Engineer: What is the starting design, and how does it sit on its target?

The target, an antitoxin: METYDIYFKEGTDFANKGFSLKDKAKAIRMAEDMLAERKGYVKDFVGGTISVMCKETKEEVWSKLIEEV

The starting antibody Fv: VH: EVQLVESGGGLVQPGGSLRLSCAASGYKYSDPYMNWVRQAPGKGLEWVGDIFVRRGRTNYNQNFKDRFTISRDKSKNTAYLQMNSLRAEDTAVYYCARPGGLEIPGGAILYWGQGTLVTVSS VL: DIQMTQSPSSLSASVGDRVTITCRASESISDDFTGGFNWFQQKPGKAPKLLIYSASSLQSGVPSRFSGSGSGTDFTLTISSLQPEDFATYYCHQTSESSLAFGQGTKVEIK

Modelled complex:
Amino acid sequence: METYDIYFKEGTDFANKGFSLKDKAKAIRMAEDMLAERKGYVKDFVGGTISVMCKETKEEVWSKLIEEV
Amino acid sequence: EVQLVESGGGLVQPGGSLRLSCAASGYKYSDPYMNWVRQAPGKGLEWVGDIFVRRGRTNYNQNFKDRFTISRDKSKNTAYLQMNSLRAEDTAVYYCARPGGLEIPGGAILYWGQGTLVTVSS
Amino acid sequence: DIQMTQSPSSLSASVGDRVTITCRASESISDDFTGGFNWFQQKPGKAPKLLIYSASSLQSGVPSRFSGSGSGTDFTLTISSLQPEDFATYYCHQTSESSLAFGQGTKVEIK
Repeated sequence: METYDIYFKEGTDFANKGFSLKDKAKAIRMAEDMLAERKGYVKDFVGGTISVMCKETKEEVWSKLIEEV
Repeated sequence: EVQLVESGGGLVQPGGSLRLSCAASGYKYSDPYMNWVRQAPGKGLEWVGDIFVRRGRTNYNQNFKDRFTISRDKSKNTAYLQMNSLRAEDTAVYYCARPGGLEIPGGAILYWGQGTLVTVSS
Repeated sequence: DIQMTQSPSSLSASVGDRVTITCRASESISDDFTGGFNWFQQKPGKAPKLLIYSASSLQSGVPSRFSGSGSGTDFTLTISSLQPEDFATYYCHQTSESSLAFGQGTKVEIK
């Protein structure tokens, strides 16, 4: 059973904050919504990325830059 | 050895202010957050907020946002909790705490300090 | 913010009993959400100790009589055969998009 983790990354700093889902499409949609709203921990990682990673394979399946507004 | 040491607790009158410190050593994890958690005598754990140590960005439990400020000094590897307009219900042991990093996902808090007691009393 | 409600608030049990503690989050991100949900044990005068992370993963050094399950909004901690050292207070904990929340605690007492 694969798990998809949403990570915030900037340089060597990585934070998951508990966003782990088993449905790949739901994880990507959640990450897109978080990026669009720019609330919570997303704001701490402006200049970095928000990513979705398969935990078991370590494959990054989706990623976006968190641009300064 | 990861070590977190809180200090600055004590007795303070209602309406007063107090600044707590959390000194960290031995920490080399990728997760950049330091958390403050409190526990009133005989009561449960309550998250106060956190700080992105390298950048200084903060997140708060909304119950504390108006009276408590979290900050840090990068040069001392130290986080602070400034508490203002203190009330009797703020009497608690205050812990600093950090996640275990990538090996323990989900932001799970693994490292705790010993706690520092704040007593707000006339 | 997410609010976490534990049941029961306290219980009395004997050594060898099976103990079940439940925790409900006030909202769910997804039916299959399991990340960021954790269980802690706390004994008097001590800082909390991590038992279970990601709903069901056992932290290093934690006895196998502890187990966790659940997803979405409903989570369970089970102690299959209660031991004398397990009399403590247990907390659930979850992260959200902007905050963390703890349950109010469940005190497990000797009968």

Analyst: All structures and outcomes here are computed, with no experimental check. Numbering runs sequentially along each chain. Heavy-chain Tyr33 lies against target Ala15, Lys17, Tyr41, Asp44 and Phe45, while heavy-chain Arg54 and Arg55 form salt bridges with target Glu10. The heavy-chain CDR3 reaches target Tyr7, Phe14, Asn16 and Gly18, and the light chain covers target Phe19 and Met30.

Engineer: Taking that as the template, is there a predicted gain, loss or no change from heavy-chain Gly106 to Ser with light-chain Leu100 to Ile? The glycine's backbone hydrogen-bonds to target Asn16 and Gly18; the leucine grazes target Tyr41.

Analyst: No change is predicted, so the template stays. Ser106 loses those bonds and Ile100 has no steady contact. Heavy-chain Gly107 gains a backbone bond to target Asn16, which may compensate.

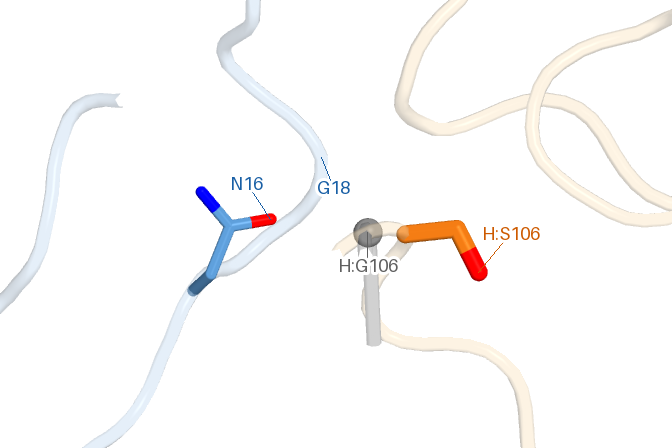
Heavy-chain Gly106 to Ser near target Asn16 and Gly18, with the old side chain gray, the new orange and the target blue. Here and below, any dashes link polar atoms that lie close in one sampled model; the text goes by what most predictions agree on, which may be fewer bonds.

Engineer: Heavy-chain Pro105 to Glu with light-chain Ser96 to Asn: good idea or bad? The proline brushes target Asn16 and Lys55, the serine target Lys17, Phe19 and Tyr41.

Analyst: Neither, really. Modelled binding holds steady, and the template stands. Glu105 finds no stable partner and Asn96 remains marginal, so probably little is at stake in either contact.

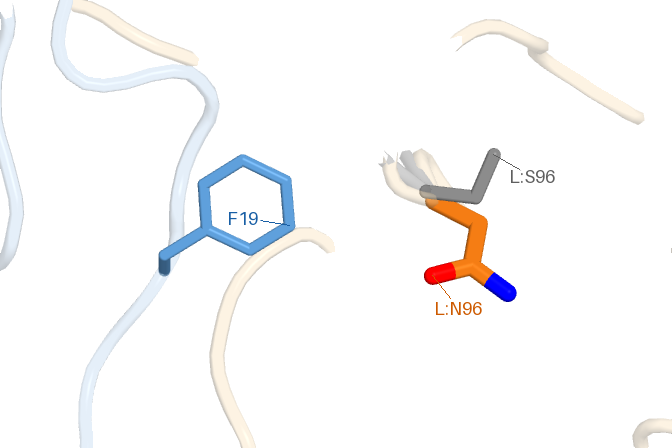
Light-chain Ser96 to Asn beside target Phe19.

Engineer: Does light-chain Gly36 to Thr with light-chain Glu97 to Ile enhance predicted binding? Gly36 makes a backbone bond with target Gly18. Glu97 rests on target Phe19, bonds to the backbone of target Tyr41 and sits near the like-charged target Glu37.

Analyst: No, predicted binding is unaltered, and neither is kept. Thr36 swaps its bond for packing against target Gly18. Ile97 retains the target Phe19 and Tyr41 contacts without the charge. Any relief of repulsion may be offset by lost hydrogen bonding.

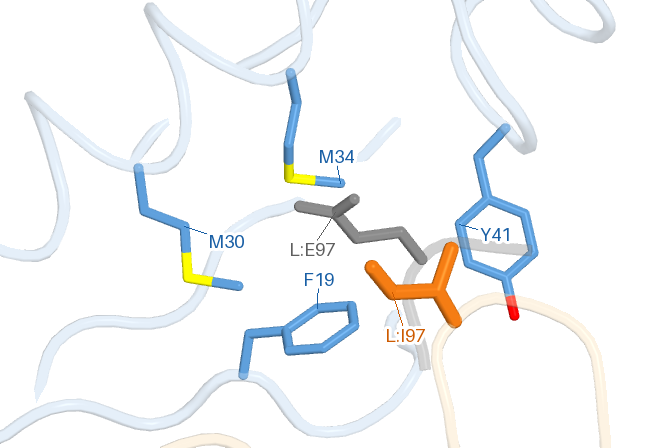
Light-chain Glu97 to Ile among target Phe19, Met30, Met34 and Tyr41.

Engineer: Heavy-chain Thr58 skims target Lys43 and Asp44, and light-chain Ser99 skims target Tyr41. Does Thr58 to His with Ser99 to Pro gain or lose computed affinity?

Analyst: Neither gain nor loss is predicted, so the template remains. Both new residues lack steady contacts. The pose shifts, with heavy-chain Tyr29 gaining packing on target Thr12 and Phe14 as heavy-chain Tyr33 loses some, perhaps an even trade.

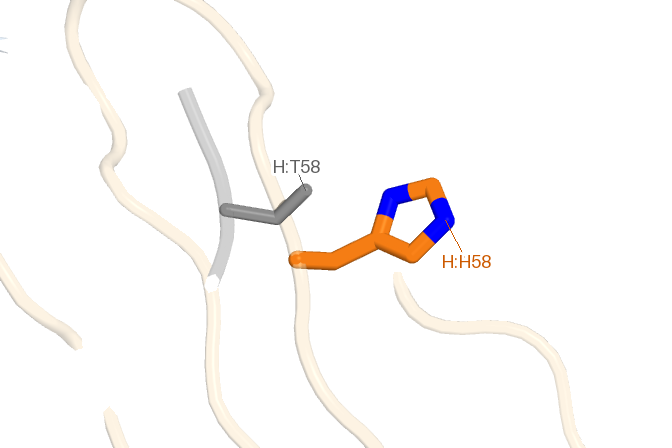
Heavy-chain Thr58 to His, with no target residue close enough to draw.

Engineer: After heavy-chain Phe52 to Asn and light-chain Thr34 to Tyr, is the antibody predicted to bind more or less avidly? The phenylalanine lies against target Asp13, Asp44 and Phe45; the threonine hardly reaches target Ser20 and Lys22.

Analyst: Apparently neither; computed binding looks unchanged, and the template stays. Asn52 only grazes target Asp44, and Tyr34 has no lasting contact. A new salt bridge from heavy-chain Asp31 to target Lys17 may make up for the missing ring.

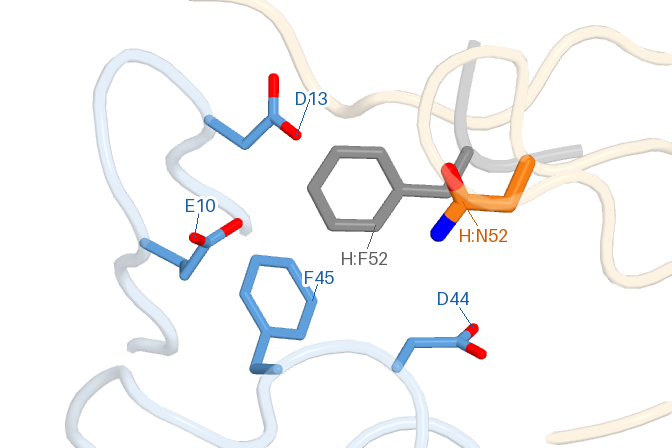
Heavy-chain Phe52 to Asn near target Glu10, Asp13, Asp44 and Phe45.

Engineer: Suppose we introduce heavy-chain Ser30 to Val and light-chain Glu97 to Trp. Ser30 packs against target Phe14 and shares a backbone bond with it, and Glu97 meets target Phe19 and Tyr41. What happens?

Analyst: Probably little change in predicted binding, so neither carries forward. Trp97 covers target Phe19 and Met34, a reasonable setting for an aromatic ring. However, its bond to target Tyr41 is gone and Val30 loses the one to target Phe14, so the effects may cancel.

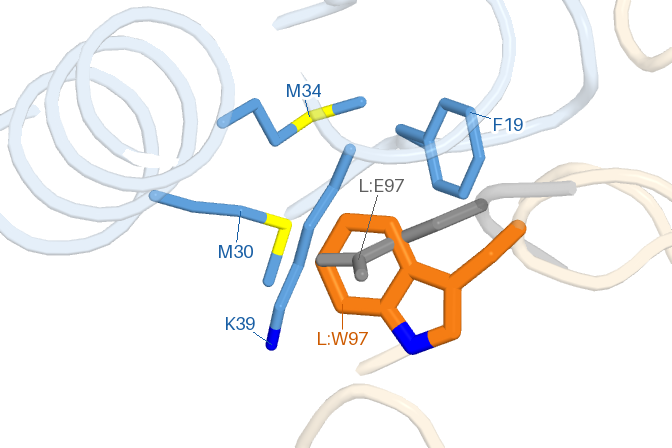
Light-chain Glu97 to Trp near target Phe19, Met30, Met34 and Lys39.

Engineer: Gain, loss or no change from heavy-chain Lys28 to Thr? The lysine has no steady target contact.

Analyst: No change in the prediction, or to the template. Threonine makes no steady contact either. Light-chain Asp32 lets go of target Lys22 and Asp23, suggesting that those contacts count for little.

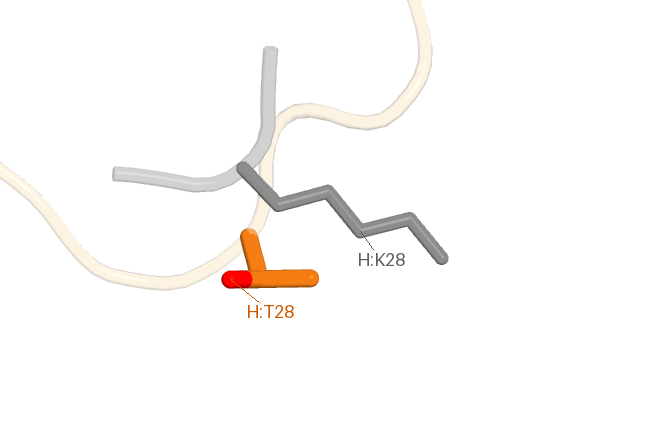
Heavy-chain Lys28 to Thr, with no target residue within drawing range.

Engineer: Heavy-chain Leu102 to Tyr with light-chain Glu97 to Tyr: good idea or bad? The leucine sits against target Tyr7 and Phe14, the glutamate against target Phe19 and Tyr41.

Analyst: Good idea: predicted affinity rises, and this becomes the template. Tyr102 keeps the leucine's aromatic partners, while Tyr97 lies on target Phe19 and Met34. Broader rings may cover these surfaces better, but this design cannot separate the two substitutions.

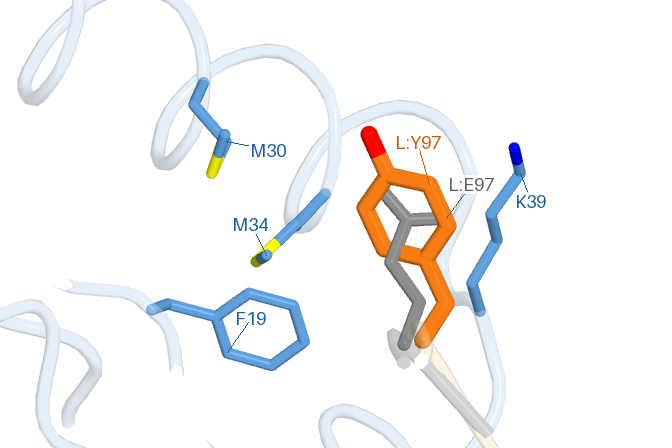
Light-chain Glu97 to Tyr near target Phe19, Met30, Met34 and Lys39.

Engineer: Does reverting light-chain Tyr97 to Glu, away from that packing on target Phe19 and Met34, enhance modelled binding?

Analyst: Yes, it greatly enhances predicted binding, and this is the new template. The pose shifts: Glu97 rests on target Tyr41, and heavy-chain Arg54 gains packing and a hydrogen bond with target Glu10. Heavy-chain Tyr102 now touches target Tyr7, Phe14, Met53, Lys55 and Lys58, and hydrogen-bonds to target Tyr7, Asn16 and Cys54.

Tyr102 is the only remaining difference from the start, so it earns the credit for the net gain. Tyrosine at light-chain 97 probably holds the antibody in a less favorable pose.

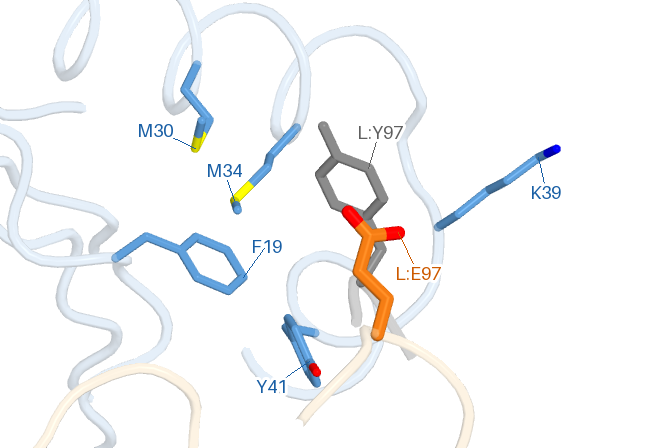
Light-chain Tyr97 to Glu near target Phe19, Met30, Met34, Lys39 and Tyr41.

Engineer: Heavy-chain Tyr29 rests on target Thr12, and heavy-chain Pro105 brushes several target residues, including Asn16 and Phe19. Is Tyr29 to Phe with Pro105 to Ile expected to gain or lose affinity?

Analyst: It loses a great deal of predicted affinity, so the template holds. Neither new residue keeps a steady contact, the pose shifts, and heavy-chain Tyr102 loses its bond to target Asn16. Proline may brace the loop for this pose, although it was replaceable in the starting design. The missing hydroxyl at position 29 could also be responsible.

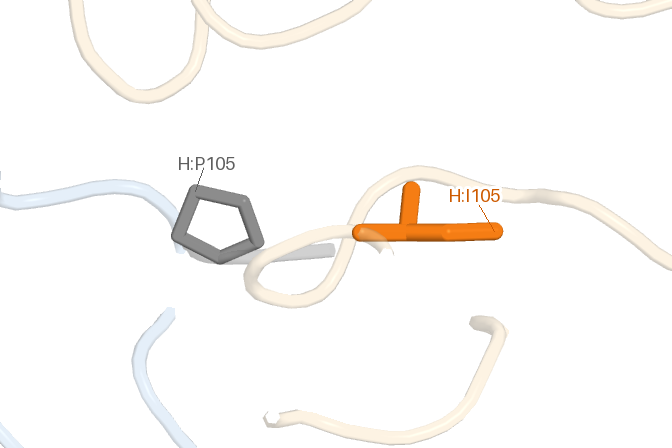
Heavy-chain Pro105 to Ile, with the old binder laid onto the new pose and no target residue near enough to draw.

Engineer: After heavy-chain Phe52 to Tyr and heavy-chain Tyr102 to Phe, is predicted binding more or less avid? Phe52 lies on target Asp44 and Phe45, and Tyr102 has that network around target Tyr7 and Cys54.

Analyst: Far less avid in the model, so both are dropped. The pose shifts. Tyr52 adds a hydrogen bond to target Asp13, but Phe102 keeps only its packing on target Tyr7 and Met53. Phenylalanine has no hydroxyl to offer the backbone of target Cys54, a plausible cause, though Tyr52 may contribute.

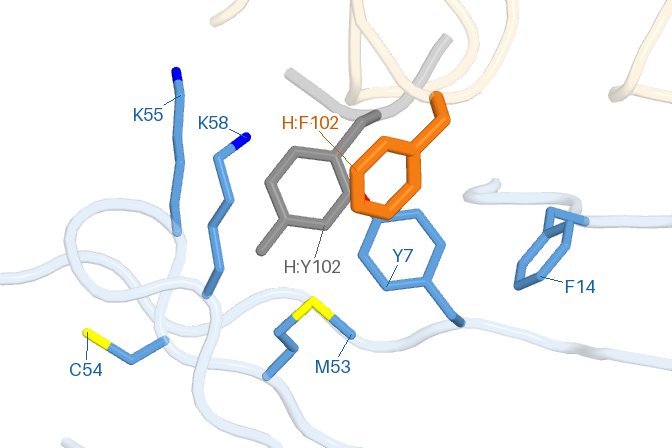
Heavy-chain Tyr102 to Phe among target Tyr7, Phe14, Met53, Cys54, Lys55 and Lys58.

Engineer: Suppose we make heavy-chain Ser30 to Arg and light-chain Phe33 to His. The serine now only skirts target Thr12, Asp13 and Phe14; the phenylalanine contacts target Phe19 and Met30. What happens?

Analyst: Binding is predicted to improve, and both enter the template. Arg30 forms backbone bonds with target Thr12 and Phe14, while His33 keeps only target Phe19. Better backbone pairing may explain the gain, but neither substitution is tested alone.

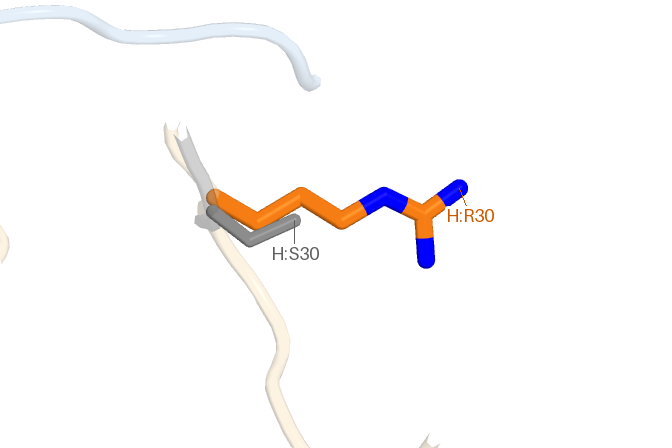
Heavy-chain Ser30 to Arg, with no target residue close enough to show.

Engineer: Gain, loss or no change from heavy-chain Tyr33 to Trp? The tyrosine touches target Lys17, Tyr41, Asp44 and Phe45, and hydrogen-bonds to that aspartate.

Analyst: A large predicted loss, so the template keeps tyrosine. Trp33 retains only target Tyr41. The bulkier ring probably fits poorly and cannot reproduce the hydroxyl's bond.

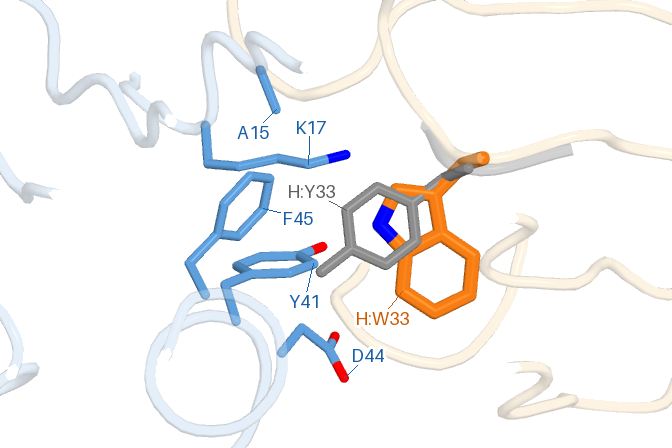
Heavy-chain Tyr33 to Trp among target Ala15, Lys17, Tyr41, Asp44 and Phe45.

Engineer: Heavy-chain Tyr33 to Trp, replacing those same contacts, together with heavy-chain Arg30 to Lys: good idea or bad? Arg30 pairs with the backbone of target Thr12 and Phe14.

Analyst: Bad idea; predicted binding drops steeply, and the template stays. Lys30 preserves the pairing, adding a hydrogen bond to target Thr12 and a salt bridge to target Asp13. Trp33 again holds only target Tyr41, and the extra polar contacts apparently cannot repair that.

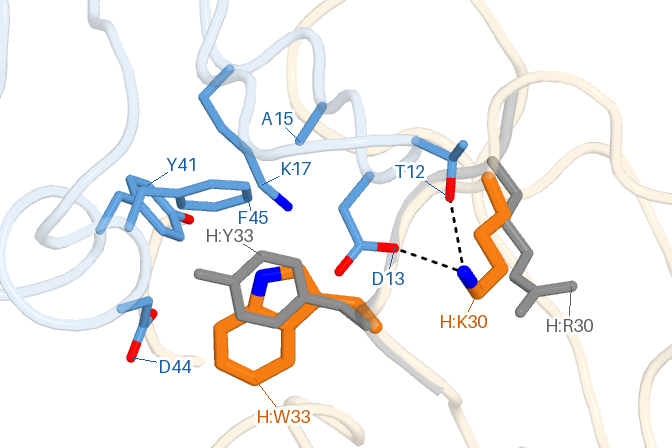
Heavy-chain Tyr33 to Trp and Arg30 to Lys near target Thr12, Asp13, Lys17, Tyr41, Asp44 and Phe45.

Engineer: Does heavy-chain Pro32 to Gln enhance computed binding? The proline nestles against target Asp13 and Phe45.

Analyst: No, it sharply reduces predicted binding and is not kept. Gln32 hydrogen-bonds to target Asp13 and Phe14 but leaves target Phe45. Next door, heavy-chain Asp31 loses target Ala15 and Lys17, and heavy-chain Tyr33 loses packing on target Asp44. Proline's rigidity probably positions both neighbors.

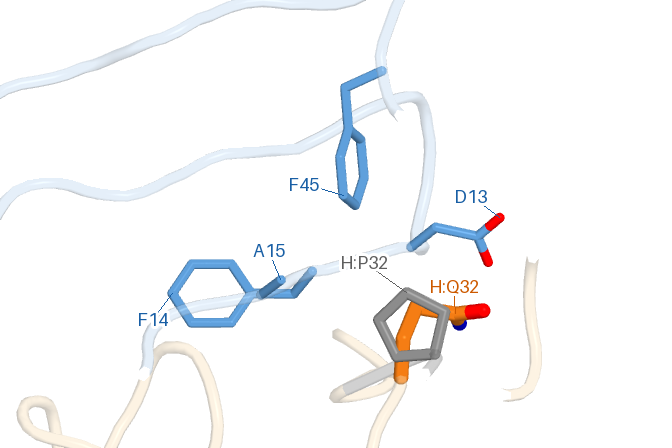
Heavy-chain Pro32 to Gln near target Asp13, Phe14, Ala15 and Phe45.

Engineer: Which design comes out best overall?

Analyst: The one carrying heavy-chain Ser30 to Arg, heavy-chain Leu102 to Tyr and light-chain Phe33 to His. It is predicted to bind far better than the start, with a confidently modelled interface.

Its sequence: VH: EVQLVESGGGLVQPGGSLRLSCAASGYKYRDPYMNWVRQAPGKGLEWVGDIFVRRGRTNYNQNFKDRFTISRDKSKNTAYLQMNSLRAEDTAVYYCARPGGYEIPGGAILYWGQGTLVTVSS VL: DIQMTQSPSSLSASVGDRVTITCRASESISDDHTGGFNWFQQKPGKAPKLLIYSASSLQSGVPSRFSGSGSGTDFTLTISSLQPEDFATYYCHQTSESSLAFGQGTKVEIK

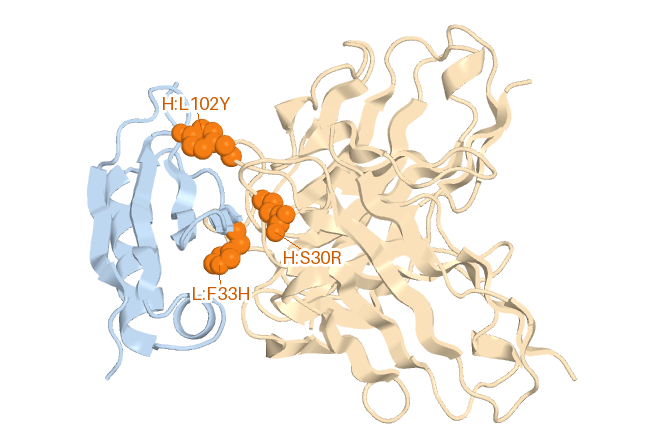
The final complex, with the target pale blue, the binder pale orange and side chains differing from the start as orange spheres.

Engineer: So what does this target want from a binder?

Analyst: The predictions favor tyrosine at heavy-chain 102, offering a ring to target Tyr7, Phe14 and Met53 and a hydroxyl to the nearby backbone. They also favor rigid heavy-chain Pro32 and the hydrogen-bonding ring of heavy-chain Tyr33 against target Phe45 and Asp44. Around these, heavy-chain Arg30 and Asp31 pair with the target's backbone, and heavy-chain Arg54, Arg55 and Arg57 meet target Glu10, Asp13 and Asp44, though those three arginines are never varied.

They disfavor tryptophan at heavy-chain 33, glutamine at heavy-chain 32, and tyrosine in place of light-chain Glu97 once heavy-chain Tyr102 is present. On evidence from paired substitutions only, heavy-chain Tyr29, Pro105 and the Tyr102 hydroxyl also look worth keeping. Extra hydrogen bonds or salt bridges are not predicted to make up for disturbing this core.